Side-chain replacements in a minibinder against a bacterial YdhG-like domain-containing protein

Target sequence: MNASEHIDQLIADTSDWRGKTLANLRKSILGADKEITEEWKWMGSPVWSRDGIIAVGNAHKDKVKLTFSHGASLPDPENLFNNGLNGKVWRAIDLFEGDEIDERAFQNLIRAAVEYNQAKAKKRKAPASSRAKAAKSKDA

Starting binder, 74 residues: SDEEFIKELLERLDFLAEESSKGRPIRRLIRRIENEGLSPEEVEKVIERFKAENPNASDEFYPADERLKRYLRQ

The predicted pose of the binder on its target:
Amino acid sequence: MNASEHIDQLIADTSDWRGKTLANLRKSILGADKEITEEWKWMGSPVWSRDGIIAVGNAHKDKVKLTFSHGASLPDPENLFNNGLNGKVWRAIDLFEGDEIDERAFQNLIRAAVEYNQAKAKKRKAPASSRAKAAKSKDA
Amino acid sequence: SDEEFIKELLERLDFLAEESSKGRPIRRLIRRIENEGLSPEEVEKVIERFKAENPNASDEFYPADERLKRYLRQ
């Protein structure tokens, strides 16, 4: 099965409010950017990616958790993050039964995560100093 | 195979520990499983003891615990 088929199966197998929540998050994520792709990692986690991981979903016993690996670096003006707030790297959105999420704010957060990944990729390509390092070794 | 399953289970536990403020005890659990070469049945027993000793951390790896239980039922 491909990643999207695994996610379909997870949602179908989670036949309570957590499965519905995962399905709604998935639809909103994919609707935020047409180039977002789906992956299936760690034998059970939906992963949404563009130029790196955007978010990872997991159904816990009494919540659905959506983790942003670099969430501390993202603008969150609507305060969607409610987990990991004291940390320096990751953030998460914990959703409990009956919780709703503002789709516009959520999709803006998803787009911010895409922009973060793209900026990070540009920084990795910016150091042309590898040319300069090779030239320096010749000058000795 | 059981070895492949345990390897993937440990990768999932490691991810869940990384995204948890209560990850340090979970990383110790991972080390114990790796170092002792445990079967899936033995891992289940170690995890149940861990849950009794660390009740506040057990939800942090619930998805991995549930996956192990499904594996052992088949």

The site combines target strands, which carry Ser45, Val56, Asn58, Lys65 and Thr67, with loops that present Trp42, Met43, His60, Lys61 and Trp90. The binder's first helix runs from target Met43 past Trp42 to Trp90, while its fourth helix meets Met43, Asn58, His60 and Lys61. All structures and binding outcomes here are computed, not measured experimentally. The starting binder is the current lead at the outset.

Design 1. Y62E replaces binder Tyr62, which rests against target His60 and Lys61 from the fourth helix. The binder is now predicted to bind far less readily. No reliable pose emerges. Glutamate could in principle pair with a lysine, but it lacks the broad ring that probably supports this packing.

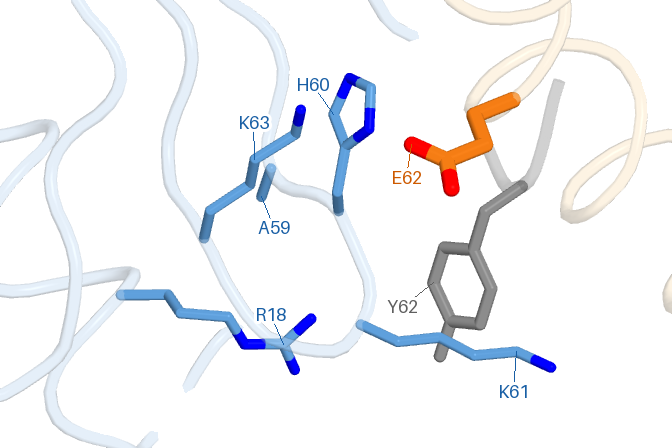
Y62E near target His60, Lys61 and Lys63, with the old side chain in gray, the new one in orange and target residues in blue. Dashes in these pictures mark polar contacts in a single prediction; the description keeps to bonds found in a majority of the models.

Design 2. E19T changes first-helix Glu19, which lies against target Thr67 and hydrogen-bonds through its backbone to target Lys65. The variant should bind more tightly, and it becomes the current lead. Thr19 keeps those contacts and adds target Trp90, while binder Phe15 gains target Thr67. A short, uncharged side chain may fit beside the tryptophan more comfortably than a long acidic one.

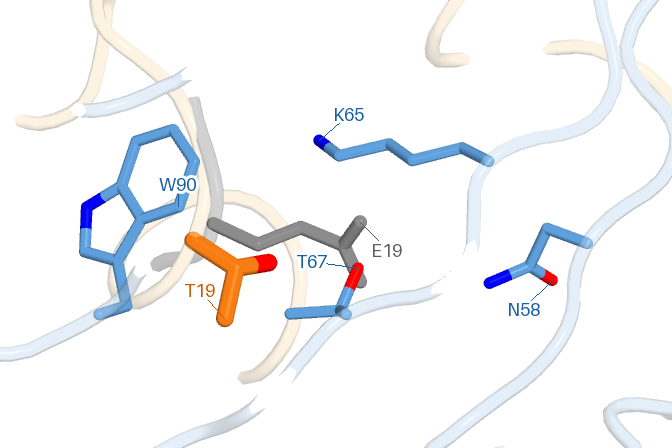
E19T with target Asn58, Lys65, Thr67 and Trp90.

Design 3. Y62W substitutes tryptophan for the binder tyrosine that leans on target His60 and Lys61. For predicted binding, the replacement is strongly detrimental. The model finds no dependable placement for the binder. Keeping an aromatic ring is not sufficient in this lead, perhaps because the larger indole needs an adjustment that its surroundings do not allow.

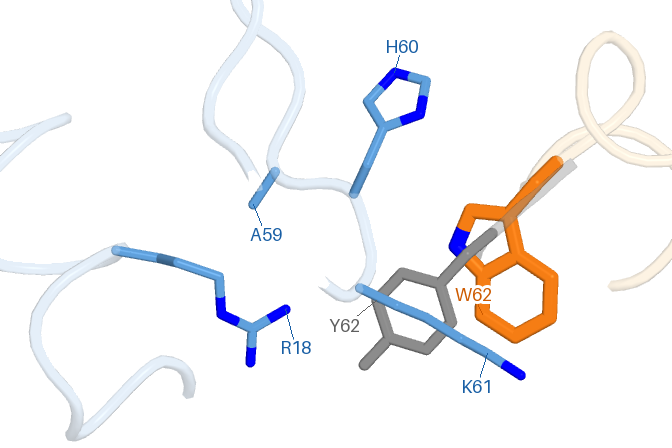
Y62W with target Arg18, Ala59, His60 and Lys61.

Design 4. R67F replaces fourth-helix Arg67, which touches target Met43 and hydrogen-bonds to its backbone. With R67F, predicted binding weakens sharply, and the pose becomes uncertain. Phenylalanine could lie against a methionine but cannot donate a hydrogen bond from its side chain, so the arginine's polar end is probably important.

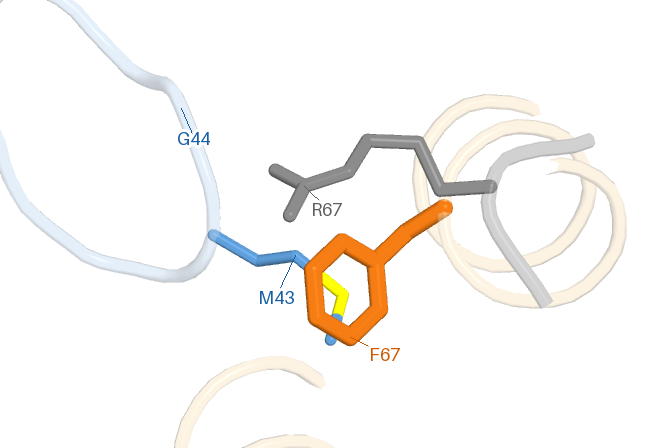
R67F, overlaid on the earlier design's pose, with target Met43 and Gly44.

Design 5. L replaces F at binder position 15 (F15L), where the first-helix ring sits against target Trp42, Val56 and Thr67. The computed verdict is a severely impaired binder, with no trustworthy pose. Leucine is also hydrophobic, but it is smaller and not flat, and it may be unable to span this patch.

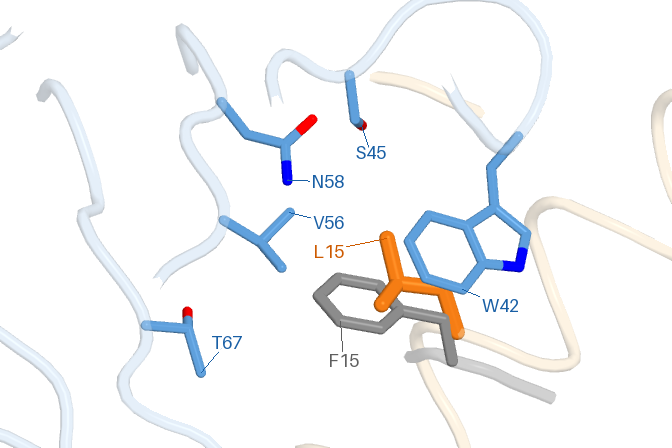
F15L with target Trp42, Val56 and Thr67.

Design 6. F5M changes binder Phe5, which contacts target Met43 near the start of the first helix. The binder is expected to bind much less readily. Met5 still touches that methionine, and binder Ala64 now does too, so the contacts do not explain the decline. The rigid ring may help hold the binder's own helices in place.

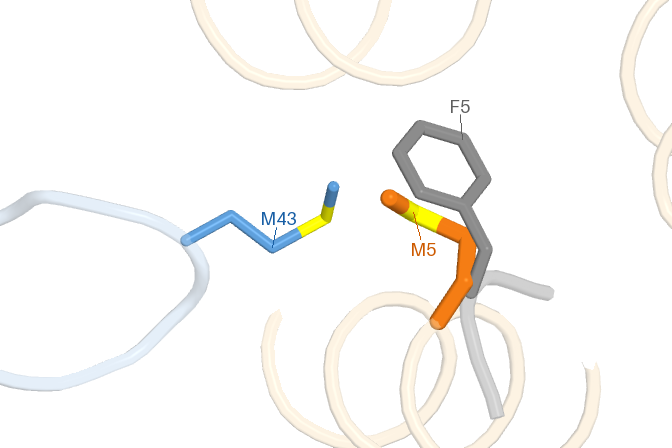
F5M beside target Met43.

Design 7. Y62E, this time in the lead carrying Thr19, removes the binder ring that lies against target His60 and Lys61. The variant should bind far less tightly than the current lead. Glu62 hydrogen-bonds to the backbone of target Lys61 but loses the tyrosine's packing. That polar contact appears to be a poor substitute for an aromatic face.

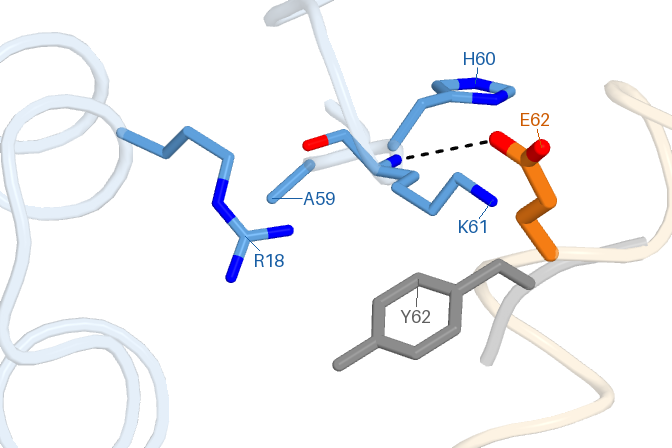
Y62E with target Arg18, Ala59, His60 and Lys61.

Design 8. D59M replaces fourth-helix Asp59, which touches target His60 and hydrogen-bonds to it through the binder backbone. The replacement is predicted to be highly detrimental, and no well-defined complex results. Methionine could still offer the backbone bond, so the difficulty may be a long, nonpolar side chain beside a polar target loop.

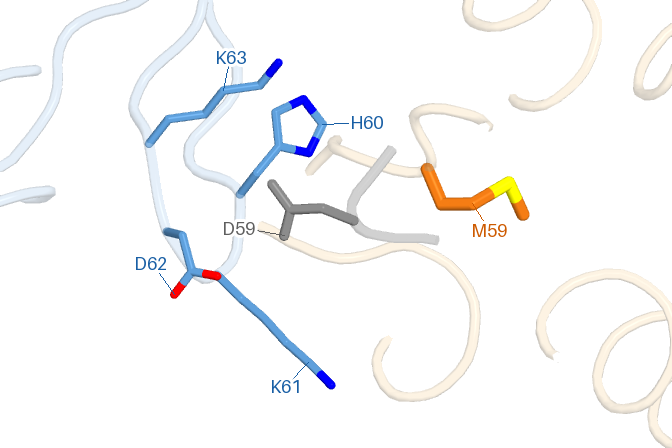
D59M, superimposed on the earlier design's pose, with target His60, Lys61, Asp62 and Lys63.

Design 9. S20Y changes Ser20, a binder loop residue that only grazes target Trp90. With S20Y, modelled binding falls steeply. The binder has no convincing placement, so there is no evidence of stacking between the rings. The loop just after the first helix may not tolerate losing its small serine.

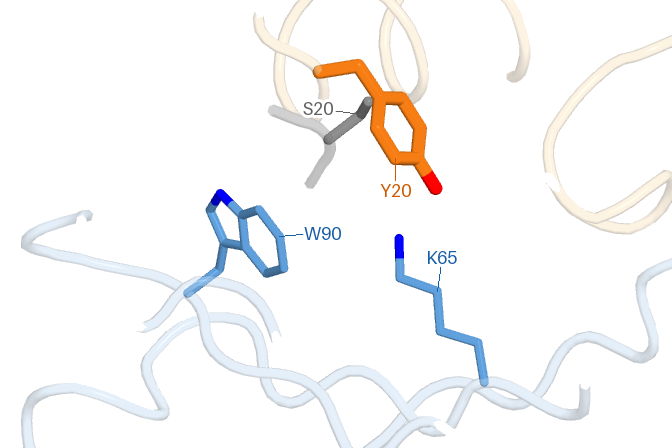
S20Y, laid onto the earlier design's pose, with target Lys65 and Trp90.

Design 10. S20D puts aspartate in place of the same binder serine at the edge of target Trp90. The prediction is a greatly impaired binder. Asp20 brushes the tryptophan much as serine does, leaving the result unexplained by contacts. Since a bulky ring and a small acid both fare badly, serine may matter for the loop's shape.

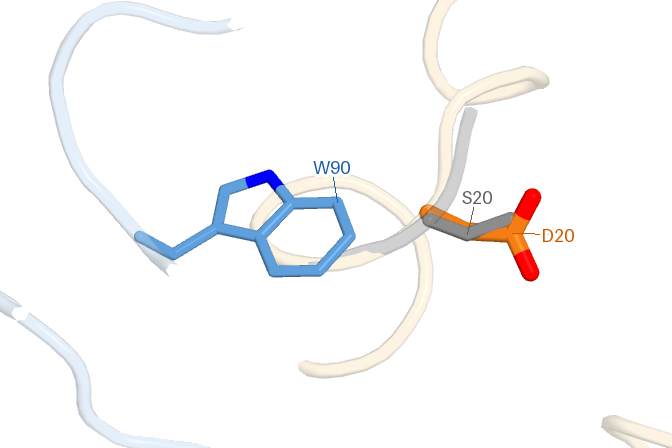
S20D beside target Trp90.

Design 11. E8H replaces first-helix Glu8, which makes only glancing contact with target Met43 in the current lead. The binder is now predicted to bind less readily. His8 is just as peripheral, and binder Phe15 gains contact with target Trp90. Neither observation accounts for the loss, though glutamate's charge or its greater preference for helices could contribute.

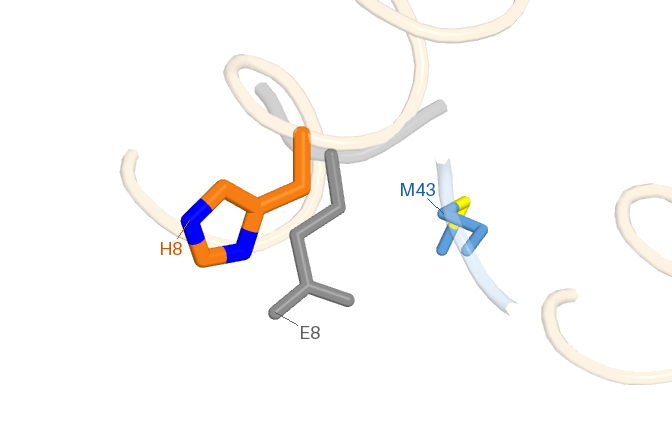
E8H beside target Met43.

Design 12. T19Y changes binder Thr19, which sits against target Thr67 and Trp90 and makes a backbone hydrogen bond to target Lys65. The variant should bind much less tightly. Tyr19 retains Thr67 and Trp90 and reaches target Ser69, but the backbone bond disappears and binder Phe15 loses target Thr67. The large ring probably displaces the helix from its seat, consistent with threonine also outperforming the longer glutamate.

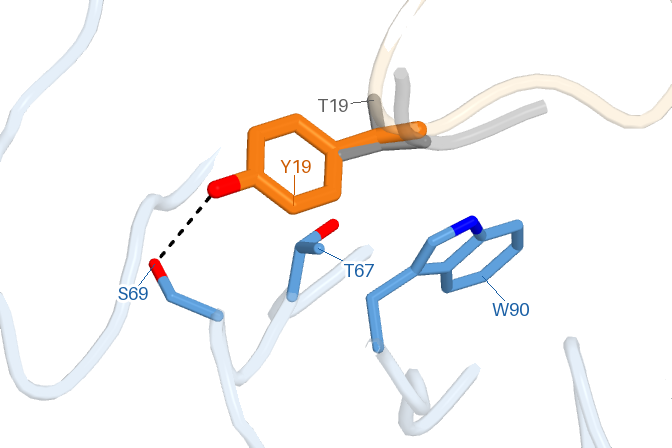
T19Y with target Thr67, Ser69 and Trp90.

Design 13. L9M replaces first-helix Leu9, another binder residue lying against target Met43. The computed effect on binding is detrimental. Met9 preserves the local contact, while binder Phe15 again loses target Thr67. Exchanging a branched side chain for a more flexible one may alter how the helix sits farther along.

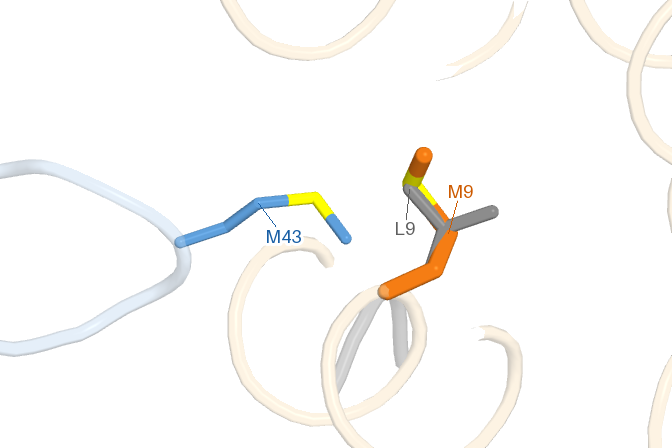
L9M beside target Met43.

Design 14. R12F changes first-helix Arg12, which touches target Trp42 and Met43 and hydrogen-bonds to target Ser45 and Asn58. With R12F, predicted binding improves, and this design becomes the current lead. Phe12 rests on Trp42 and Asn58 without the arginine's hydrogen bonds. Binder Leu9 and Arg67 let go of target Met43, and Arg67 instead bonds to the backbone of target Trp42 and Gly44. Binder Phe15 also reaches target Trp90. The new ring probably suits the tryptophan's surface while leaving nearby polar groups available to Arg67.

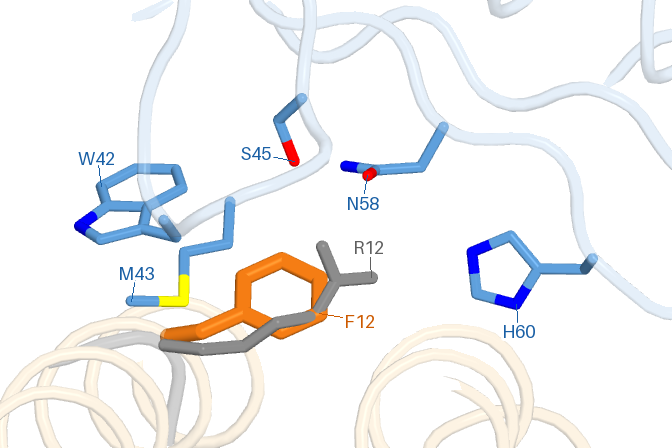
R12F with target Trp42, Met43, Ser45, Asn58 and His60.

Design 15. F61M replaces fourth-helix Phe61, which has no persistent contact with the target. The computed verdict is an improved binder, and it takes over as the current lead. Met61 also stays clear of the target. Elsewhere, binder Glu8 gains target Trp42, binder Thr19 regains its backbone bond to target Lys65, and binder Phe15 loses target Trp90. The benefit is presumably indirect, perhaps through altered packing among the binder's helices.

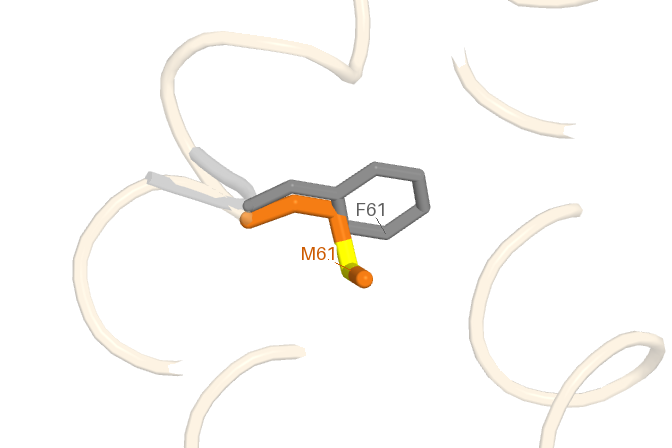
F61M, with no target residue close enough to be drawn.

Design 16. E8T shortens binder Glu8, which now lies against target Trp42 and Met43 and hydrogen-bonds to the Trp42 backbone. The binder is expected to bind far less readily. Thr8 keeps the packing but not the hydrogen bond, and the pose shifts. Binder Phe15 trades target Thr67 for Ile53 and Ser69, binder Phe12 leaves target Asn58, and binder Thr19 loses its bond to target Lys65. A new salt bridge from binder Asp59 to that lysine does not compensate. Glutamate's reach and charge, which histidine also fails to reproduce, may help position the helix.

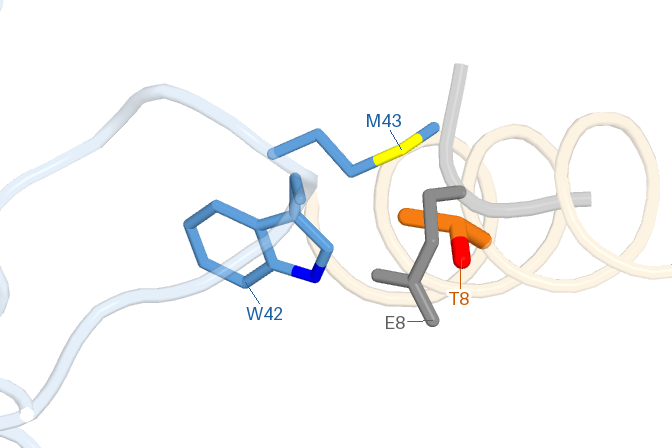
E8T with target Trp42 and Met43.

Design 17. Y62W again enlarges the binder ring against target His60 and Lys61, in a lead that now includes Phe12 and Met61. The variant should bind about as well as the current lead, which stays unchanged. Trp62 keeps the tyrosine's partners and adds target Ala59. The contrast with design 3 suggests that tolerance for the larger ring depends on the rest of the binder, though neither intervening replacement can be singled out.

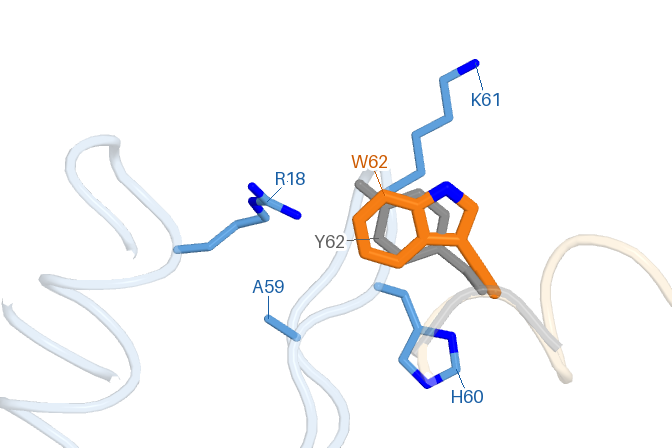
Y62W with target Arg18, Ala59, His60 and Lys61.

Design 18. S21K lengthens Ser21, a binder loop residue in faint contact with target Trp90. For predicted binding the replacement is neutral, and it is not carried forward. Lys21 only skims target Asn83, Gly84 and Trp90. It probably remains largely in solvent, where extra length and charge make little difference.

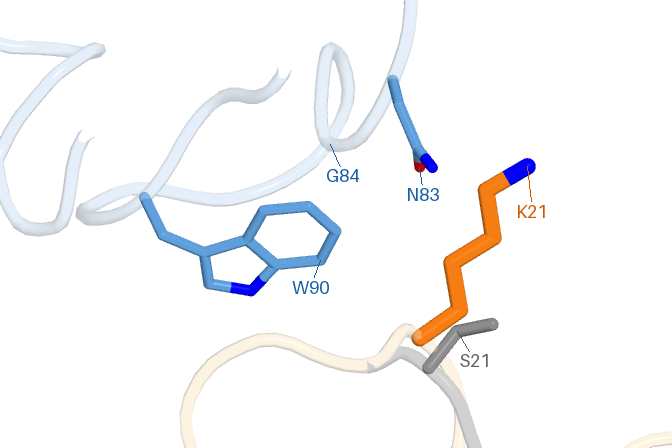
S21K with target Asn83, Gly84 and Trp90.

Design 19. D59S replaces binder Asp59, which now forms a salt bridge with target Lys63 as well as its backbone bond to target His60. With D59S, predicted binding holds steady, and the current lead is retained. Ser59 keeps the backbone bond and gives up the salt bridge. Taken with the methionine result in an earlier lead, this suggests that a small polar side chain matters more than a negative charge.

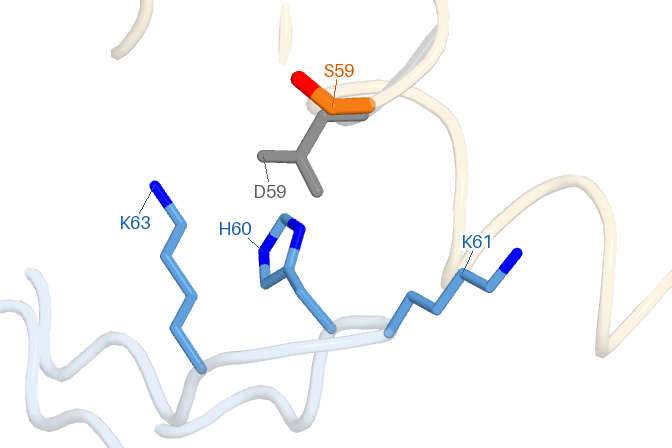
D59S with target His60, Lys61 and Lys63.

The best design overall is design 15, which carries E19T, R12F and F61M. It is predicted to bind far better than the starting binder, and its interface is modelled with confidence.

Final binder: SDEEFIKELLEFLDFLAETSSKGRPIRRLIRRIENEGLSPEEVEKVIERFKAENPNASDEMYPADERLKRYLRQ

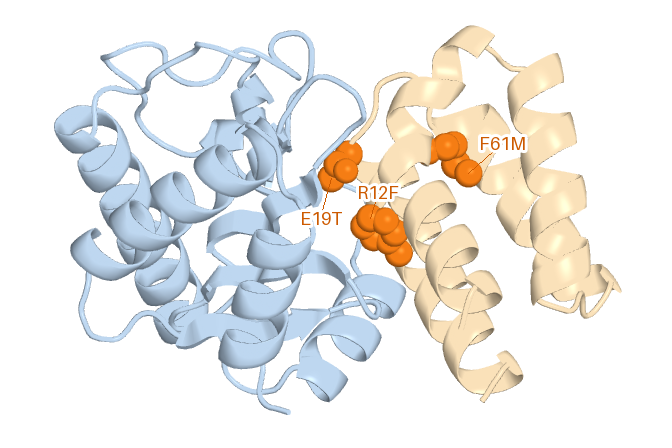
The whole final complex, with the target in pale blue, the binder in pale orange and side chains that differ from the start as orange spheres.

Along the binder's first helix, the predictions favor aromatic rings at positions 12 and 15, both against target Trp42, with Phe12 also covering target Asn58 and Phe15 covering target Val56 and Thr67. On either side, they favor glutamate at position 8, reaching the target Trp42 backbone, and a compact threonine at position 19, between target Thr67 and Trp90.

On the fourth helix, they favor arginine at position 67, which in the final design hydrogen-bonds to target Ser45 and Asn58 and the backbone of target Trp42 and Gly44. Position 62 calls for an aromatic face against target His60 and Lys61, with tyrosine safer than tryptophan. Position 59 appears to need a small polar residue, while methionine is preferred to phenylalanine at position 61, away from the target.

The predictions disfavor leucine at binder position 15, tyrosine at 19, methionine at 59, glutamate at 62 and phenylalanine at 67. They also favor leaving binder Phe5, Glu8, Leu9 and Ser20 alone, since replacements there lower computed binding even when the local contacts look much the same.